# Fitting a minibinder to an acidic, partly greasy face of rubrerythrin

A protein surface that mixes carboxylates with exposed nonpolar side chains poses an awkward problem. Charged groups give up their water reluctantly, while greasy patches need a partner of matching shape, and a binder has to manage both at once. This site on rubrerythrin from Candidatus Competibacteraceae offered such a mixture, spread over helices and loops.

The target sequence was: MTTLVTLEELLAYAQTMEEEAVERYQELTDLMEVHHQKEIAQLFRTMAQIESKHVDKVAGLAADRDLPHLAPWEHQWLDADSPESVPIGQERYQMSPQQALLLVLGCEERARDFYQSVVDSSPDPAIRQMAAEFAEEERQHAQLLRDWLARLPPDAGKKAGRVDLDEPLAQD

The starting minibinder, 63 residues long, was: MTKEERVKAKLKKMTPAEQLDYLHANAPHTPEDEALYQRARNGKLSKRTTRRFAFVFAMALAR

Folding the sequences together gives this model.
């Protein structure tokens, strides 16, 4: 983690992370629909809409600024989205609802941790305040996802990608 | 100033598309990488995937 982040760099990081979050939630919405997980798909669709509004908010904050371009290694890759863990060629993933929620929860927690590191390290009160606001948004998203995880049946992760036509509750 | 610092400074003056073009021209790559680069250049890959290709080429260049 670099020690000092300018306001423009913070906005550039935020813009990239919010854009990737939109795409991630849209991809997972489609995946959950394929697996007939309507409630989780709707959650992810809603989250994609929320992240799209954050993209717009960051764009508004950046409207009077020249944001730097980030070098490829400066992106704050989140969890399983890192270039080394994601196939470059397009491929459909098989994920249970639990696996999908854990993936996006990890991304939200890492985003919060990034913004918190800026709060903890920046000497500039304006940068600390903006990063703190971003961190709080990610904390709220993470809490929502944790609440959804807590309501999943215990079997959700054990049968990822499988169609269960029989009684799932009594698995022998 | 190190080579990495010079390349970083140059890339930060470029858009993501320009970064990808620069890295493609200067890093070793496979025929598969060439095909993926052409898809990105023709607008057939998302921003997220394009950033990942730029990262892969940047790592190959650093080797």
């Amino acid at each position: 983690m670099t020690t000092l982040v300018t306001l423009e760099e913070l906005l550039a990081y935020a813009q990239t992370m919010e854009e990737e979050a939109v795409e991630r939630y849209q991809e997972l919405t489609d995946l959950m629909e394929v697996h007939h997980q309507k409630e989780i798909a709707q959650l992810f669709r809603t989250m994609a809409q929320i992240e799209s509004k954050h993209v717009d908010k960051v764009a508004g904050l950046a409207a009077d600024r020249d944001l730097p371009h980030l070098a490829p290694w400066e992106h704050q890759w989140l969890d399983a989205d890192s270039p080394e863990s994601v196939p470059i060629g397009q491929e459909r993933y098989q994920m249970s609802p639990q696996q999908a929620l854990l993936l996006v929860l990890g991304c939200e927690e890492r985003a919060r941790d990034f913004y918190q590191s800026v709060v903890d390290s920046s000497p500039d009160p304006a940068i600390r305040q903006m990063a703190a606001e971003f961190a709080e948004e990610e904390r709220q998203h993470a809490q929502l996802l944790r609440d959804w995880l807590a309501r999943l049946p215990p079997d959700a992760g054990k049968k990822a990608g499988r169609v269960d036509l029989d009684e799932p509750l009594a698995q022998d | 100033m190190t080579k990495e610092e010079r390349v970083k400074a140059k890339l930060k003056k470029m858009t993501p598309a320009e970064q990808l073009d620069y890295l493609h021209a200067n890093a070793p790559h496979t025929p598969e990488d060439e095909a993926l680069y052409q898809r990105a250049r023709n607008g057939k890959l998302s921003k997220r995937t394009t950033r990942r290709f730029a990262f892969v080429f940047a790592m190959a260049l650093a080797r």

All structures and binding effects here were computed, and would need experiments to confirm them. In each round, a script made one or two swaps in the best design so far, and the variant was ranked against that design.

## 1. K12R

Making K12R in the binder's first helix sharply raised predicted binding. The starting design, with lysine here, could not be placed reliably on the target. Arg12 formed salt bridges with target Glu9 and Glu74, lay against Pro68 and Leu70, and shared a backbone hydrogen bond with His69. Since both side chains are positive, the advantage probably came from arginine's longer reach and broad guanidinium group. The swap was carried forward.

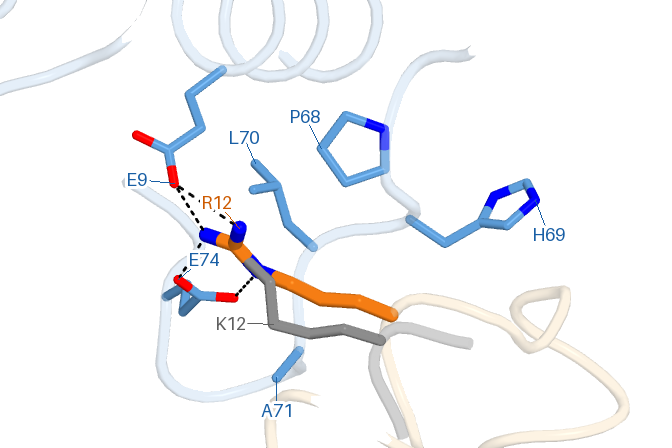
K12R beside target Glu9, His69 and Glu74, with the old side chain gray, the new one orange and target residues blue. Throughout, dashed lines are the polar contacts of just the one model drawn; a bond that most other predictions lack is treated as absent in the text.

## 2. M14Q

The swap was M14Q, and the predicted hold was looser. In this binder loop, methionine and glutamine each only grazed target His69. Farther away, binder Arg51, Arg52 and Phe55 lost their packing against target Trp77, an effect the local contacts did not explain. Met14 stayed.

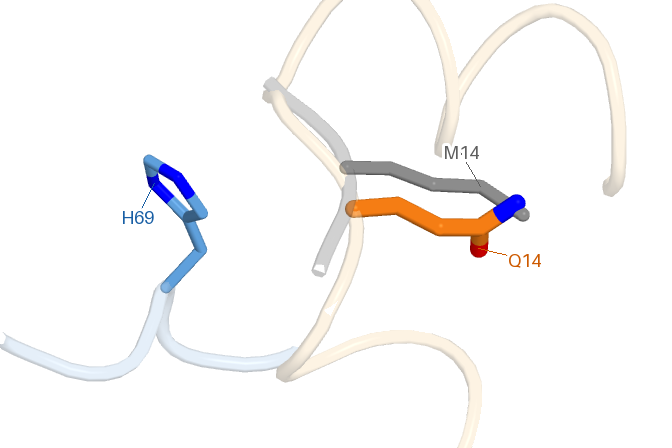
M14Q next to target His69.

## 3. L23P and R48K

The L23P, R48K mutant showed greatly diminished binding in the model. Binder Leu23 had rested on target Pro72, while binder Arg48 had formed salt bridges with target Glu20, Glu27 and Asp79. The variant had no dependable bound arrangement and was dropped. Proline might have disrupted the second helix, or lysine might have served the carboxylates poorly, but the effects could not be separated.

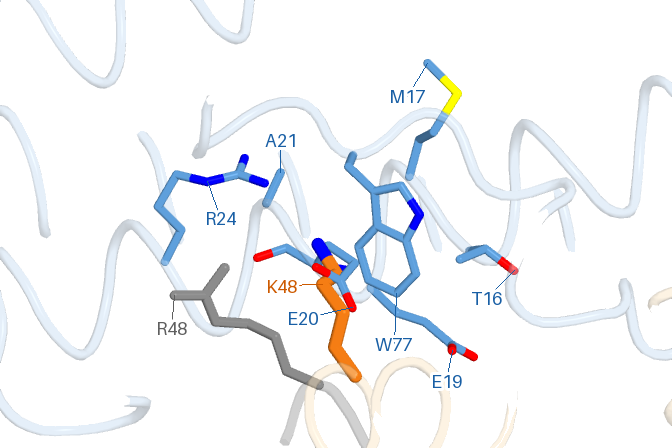
R48K, laid onto the earlier design's pose, near target Glu19, Glu20, Arg24 and Trp77.

## 4. T15Y and A54F

With T15Y and A54F, predicted binding fell steeply. The binder's loop residue Thr15 had brushed target His69, and its Ala54, in the fourth helix, had sat against target Pro72. Afterward, the binder's placement was uncertain. A large ring in alanine's space could have crowded the interface, though either swap might have been responsible. Neither was kept.

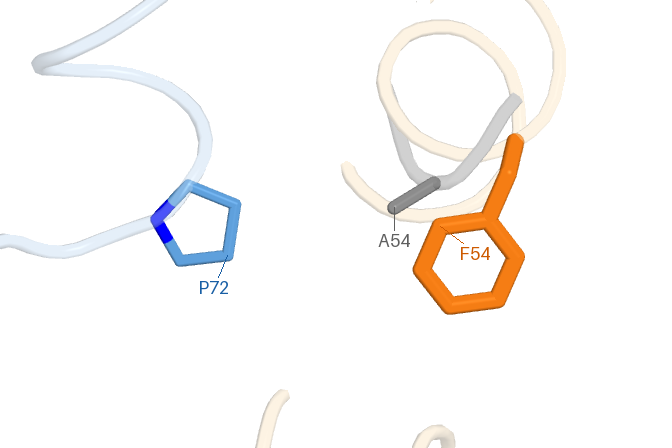
A54F beside target Pro72.

## 5. R12T

Swapping in R12T left the modelled hold far looser. Binder Thr12 kept the backbone hydrogen bond to target His69 but lost the salt bridges to Glu9 and Glu74. Binder Leu11, Gln19 and Leu23 also lost contacts, and a new bridge from binder Lys8 to target Glu74 apparently could not compensate. Together with round 1, this suggested that both charge and shape mattered, and Arg12 remained.

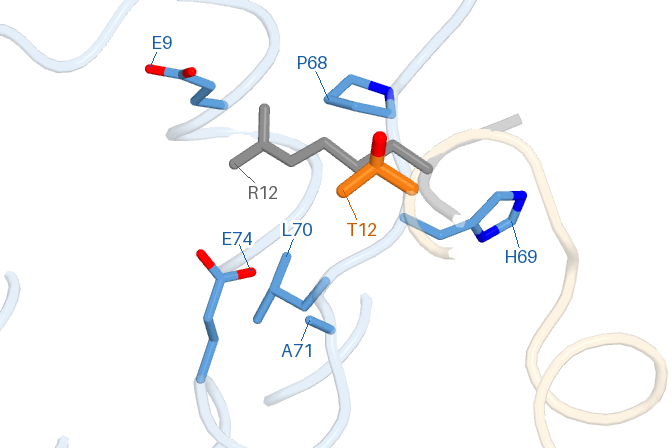
R12T among target Glu9, Pro68, His69, Leu70 and Glu74.

## 6. Q19M

For mutant Q19M, computed binding was greatly diminished. Gln19, in the binder's second helix, had hydrogen-bonded to the backbone of target His69 and Leu70. Methionine is similar in size but lacks the amide, and the variant found no convincing position on the target. Those bonds probably helped align the binder with this loop, and Gln19 was retained.

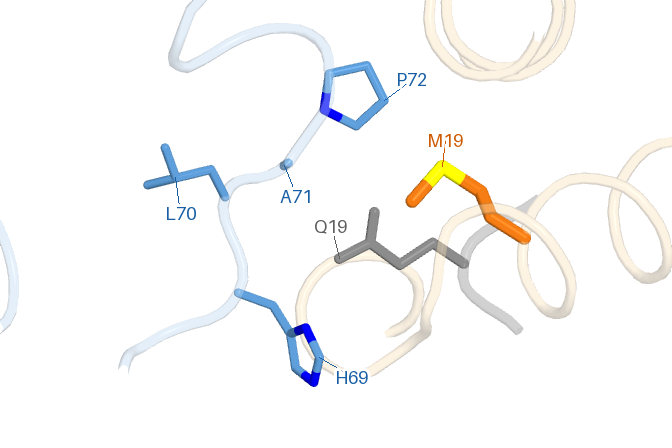
Q19M alongside target His69, Leu70, Ala71 and Pro72.

## 7. F53L and A54Y

Making F53L and A54Y sent predicted binding far down. Binder Phe53 had leaned on target Ile88, and binder Ala54 on target Pro72, but the discarded variant could not be placed with confidence. As in round 4, a ring at position 54 accompanied a large loss. That fitted crowding, although neither round isolated the swap.

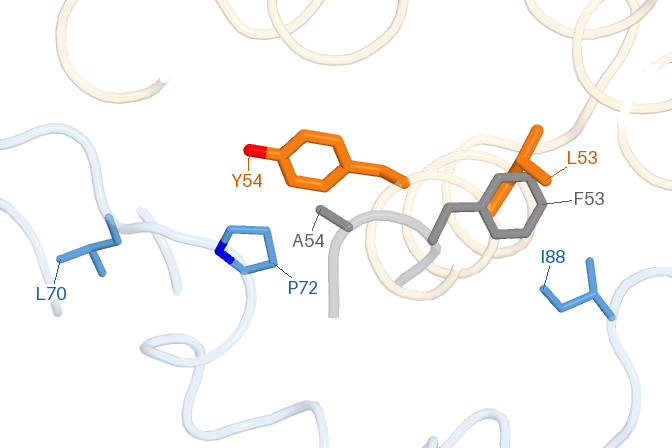
A54Y and F53L with target Leu70, Pro72 and Ile88.

## 8. R52D

The swap was R52D, and the expected hold was much looser. Arg52, in the binder's fourth helix, had paired with target Glu20 and Asp79 while lying against Trp77 and Pro83. Aspartate shortened the side chain and brought negative charge toward an acidic surface, a likely reason that no reliable complex emerged. Arg52 stayed.

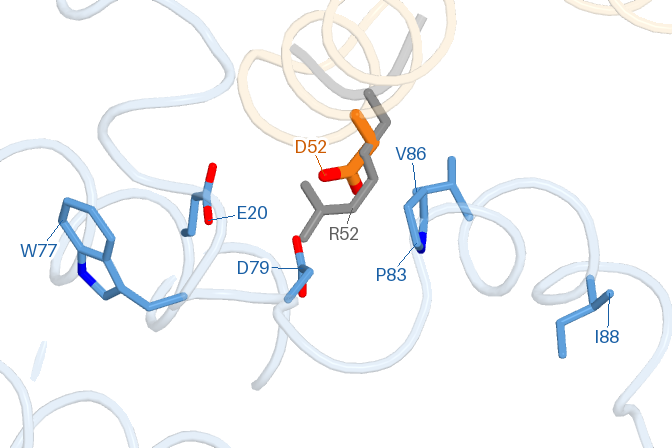
R52D near target Glu20, Trp77, Asp79 and Pro83.

## 9. A62L

Mutant A62L showed enhanced binding in the prediction. Ala62, at the end of the binder's fourth helix, had made no consistent target contact. Leucine reached target Trp73, and binder Met59 joined it there, although binder Arg12 stopped packing against target Glu9. Covering more of the indole ring with nonpolar side chains plausibly explained the gain. This became the best design so far.

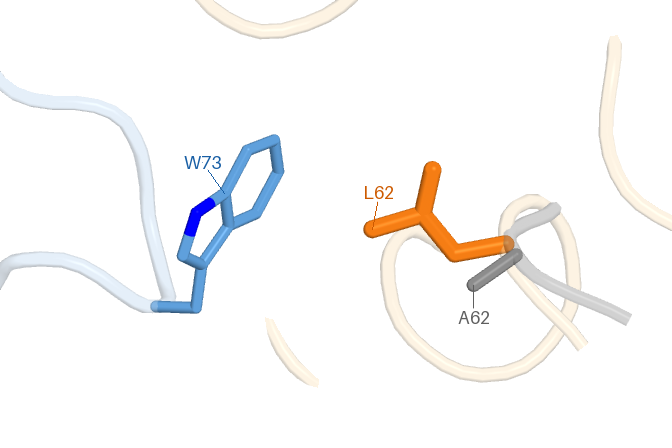
A62L beside target Trp73.

## 10. L36Y and M59D

With L36Y and M59D, modelled binding dropped sharply. Tyr36, in the binder's third helix, pressed against target Ile88, which leucine had only skimmed. However, binder Asp59 gave up methionine's contact with target Trp73. Binder Ser46 also lost a hydrogen bond to target Glu23, and binder Phe55 its packing against target Glu84. A carboxylate seemed ill suited to covering tryptophan, but blame could not be assigned, and both swaps were dropped.

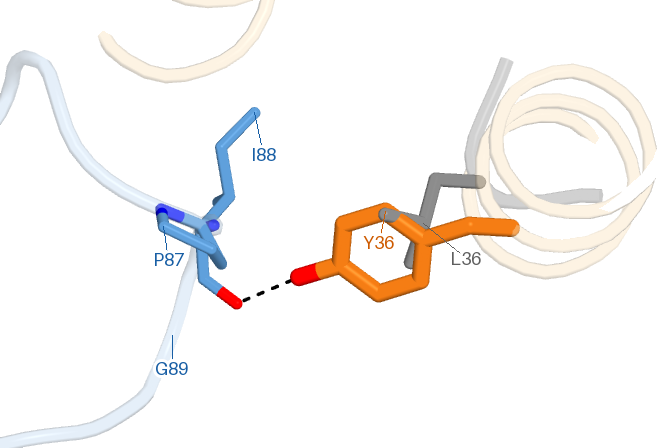
L36Y near target Pro87, Ile88 and Gly89.

## 11. T49Q and F53L

The swaps were T49Q and F53L, and the predicted hold was tighter. Binder Gln49 settled against target Ile88, which threonine had hardly reached, and binder Leu53 kept phenylalanine's contact with that residue. Binder Arg12 also regained its packing against target Glu9. The pair may have fitted around the isoleucine better, and both were carried forward. Leucine's acceptability here cast more suspicion on A54Y in round 7.

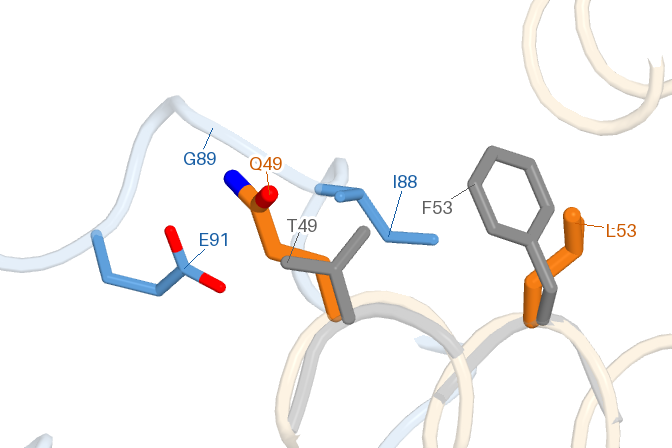
T49Q and F53L with target Ile88, Gly89 and Glu91.

## 12. F55R

In mutant F55R, computed binding was severely diminished. Phe55, in the binder's fourth helix, had nestled among target Pro72, Trp73, Trp77, Pro83 and Glu84. Arginine hydrogen-bonded to the backbone of Pro72 and Trp73 but packed only against Pro72. Binder contacts with target Ile88 and Glu91 were lost too. The new polar bonds apparently could not replace a well-seated aromatic ring, so Phe55 stayed.

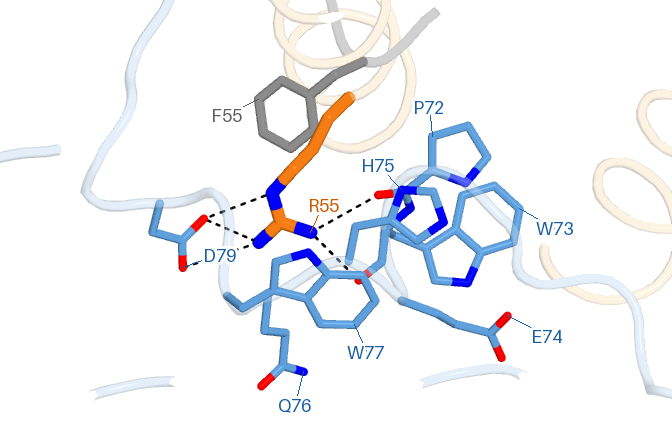
F55R among target Pro72, Trp73 and Trp77.

## 13. K47Y

Making K47Y lowered predicted binding greatly. Lys47, in the binder's fourth helix, had scarcely met target Glu23, whereas tyrosine lay against Glu20 and Glu23. Binder Ser46 gained a hydrogen bond to target Glu27, but binder Met59 and Arg63 lost their contacts with target Glu84. The ring may have shifted the helix at the expense of its far end, and losing a positive charge may also have hurt. The swap was rejected.

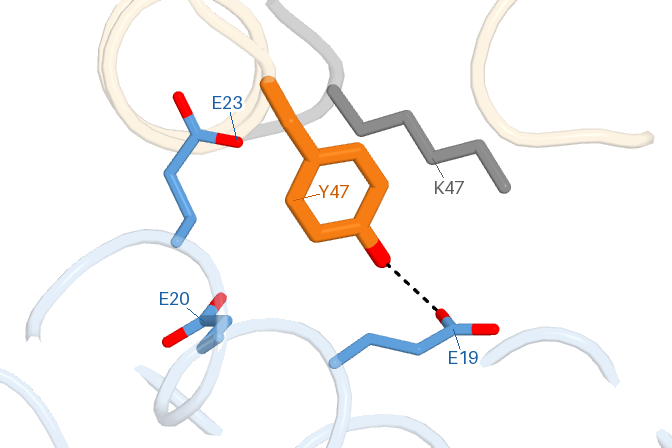
K47Y beside target Glu19, Glu20 and Glu23.

## 14. K8N

The swap K8N loosened the modelled hold. Lys8, in the binder's first helix, had lain along target Trp73 and Glu74, while the shorter asparagine reached only Trp73. Binder Pro16 also lost its packing against target His69, and binder Gln19 its bond to target Leu70. Lysine's length or charge probably helped seat this region, and it was kept.

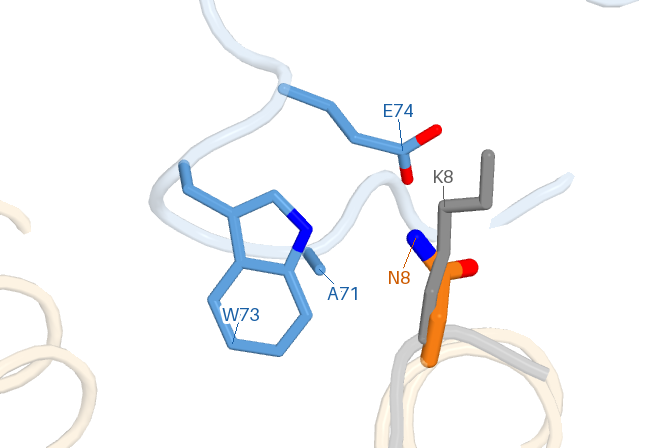
K8N near target Ala71, Trp73 and Glu74.

## 15. Q19M and M59D

The Q19M, M59D mutant had much diminished predicted binding. Binder Met19 traded glutamine's hydrogen bonds for packing against target Pro72, while binder Asp59 abandoned target Trp73 and Glu84. New contacts appeared elsewhere, including salt bridges from binder Lys8 and Lys47, but binder Arg12 and Arg52 lost some of theirs. Because Q19M had already fared badly alone, this round said little about M59D. Neither was adopted.

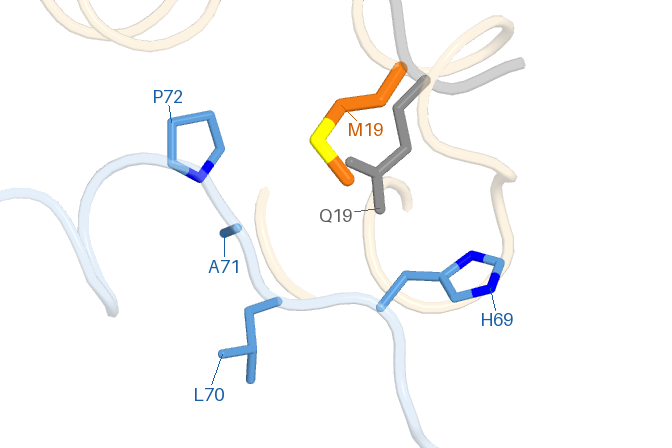
Q19M with target His69, Leu70 and Pro72.

## 16. R52A and A58F

With R52A and A58F, computed binding fell a long way. By now binder Arg52 lay against target Trp77 and Ile88, bonded to the backbone of Pro83 and Val86, and paired with Glu91. Alanine kept only the Trp77 contact. Binder Phe58 touched target Trp73 but lost alanine's contact with Pro72, and binder Glu4 and Val7 came away from that tryptophan. Lost polar bonds and added bulk could both have contributed, despite new contacts from binder Lys47 and Arg51. The pair was set aside.

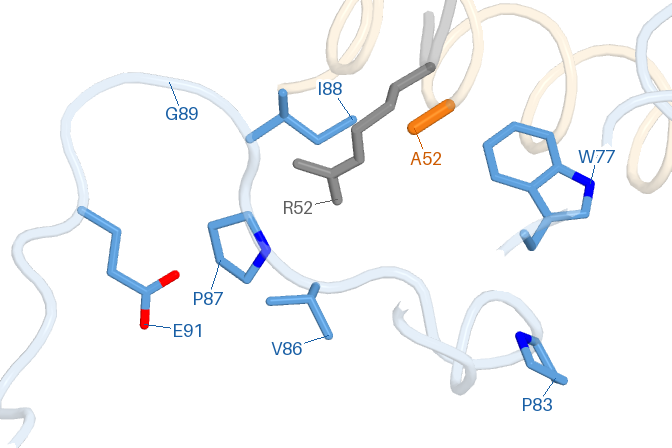
R52A among target Trp77, Pro83, Val86, Ile88 and Glu91.

## 17. L62Y

The swap was L62Y, and the predicted hold was far looser. Tyrosine still met target Trp73, but binder Met59 lost its packing against target Trp73 and Glu84, and binder Arg52 its bond to target Val86. With round 9, this suggested a preferred size: alanine fell short, leucine fitted, and the larger, more polar tyrosine disturbed its neighbor. Leu62 remained.

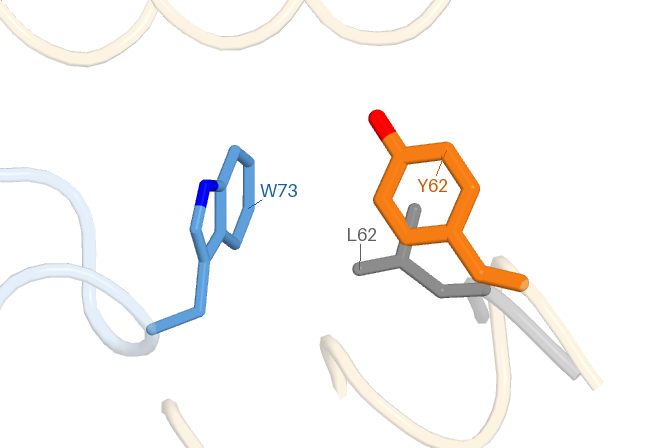
L62Y next to target Trp73.

## 18. L23Y and M59K

For the L23Y, M59K mutant, expected binding was heavily diminished. Binder Leu23 had contacted target Pro72, and binder Met59 had covered target Trp73 and Glu84. The variant yielded no trustworthy bound structure, so extra bulk at one position and new charge at the other both remained possible causes. Neither swap was kept.

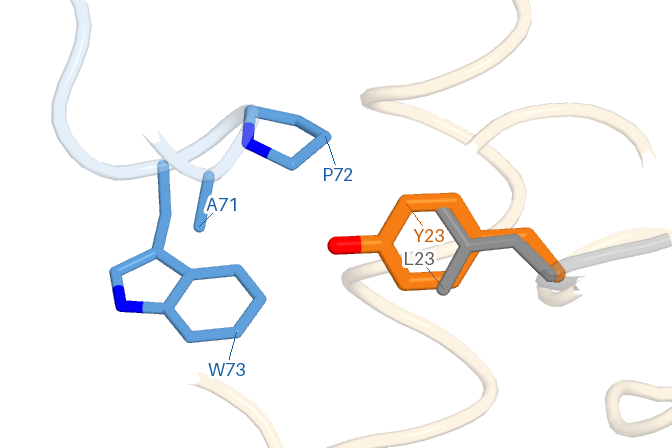
L23Y, laid onto the earlier design's pose, near target Ala71, Pro72 and Trp73.

## 19. K47R

Making K47R left predicted binding about where it was. Binder Arg47 formed a salt bridge with target Glu23, which lysine had only grazed. Binder Arg52 gained a bond to the backbone of target Asp81, while binder Met59 lost contact with target Glu84. The gains and loss may have cancelled, and Lys47 stayed.

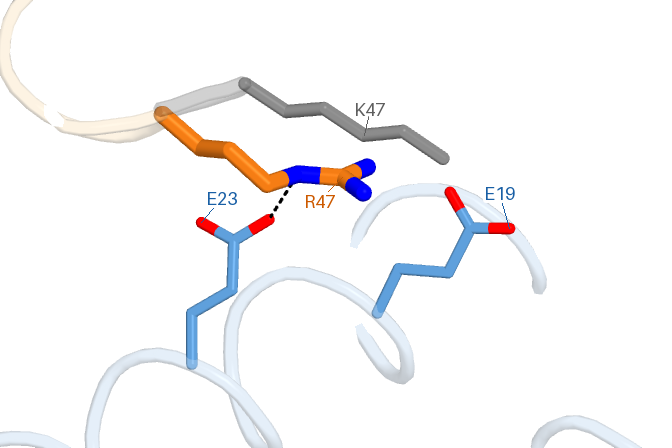
K47R beside target Glu19 and Glu23.

## What this target wanted from a binder

The best design overall came from round 11 and carried K12R, T49Q, F53L and A62L. It ranked far above the start, with a confidently predicted interface.

Its sequence was: MTKEERVKAKLRKMTPAEQLDYLHANAPHTPEDEALYQRARNGKLSKRQTRRLAFVFAMALLR

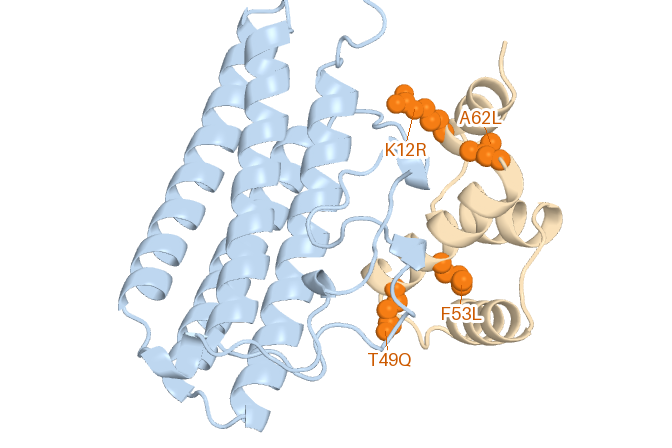
The whole final complex, with the target pale blue, the binder pale orange and side chains that differ from the start as orange spheres.

The predictions favored a nonpolar center over target Pro72, Trp73 and Trp77. The binder supplied an aromatic ring at Phe55, aliphatic or similarly greasy side chains at Leu23, Met59 and Leu62, and small ones at Ala54 and Ala58. Its Leu36, Gln49 and Leu53 gathered around target Ile88. Of these positions, only 55 and 62 were tested alone, so the other preferences were less certain.

Around that center, the models favored long, positive side chains. Binder Arg12 engaged target Glu9 and Glu74, with binder Lys8 nearby, while binder Arg48, Arg51, Arg52 and Arg63 met other target carboxylates. Binder Gln19 provided an amide for the backbone of target His69 and Leu70.

The predictions argued against negative charge at binder position 52, losing the amide at 19, arginine at 55, and tyrosine at 47 or 62. More tentatively, they disfavored rings at 54 or 58, charge at 59, and proline or tyrosine at 23. An added contact did not ensure better predicted binding, since it often came with losses elsewhere in the interface.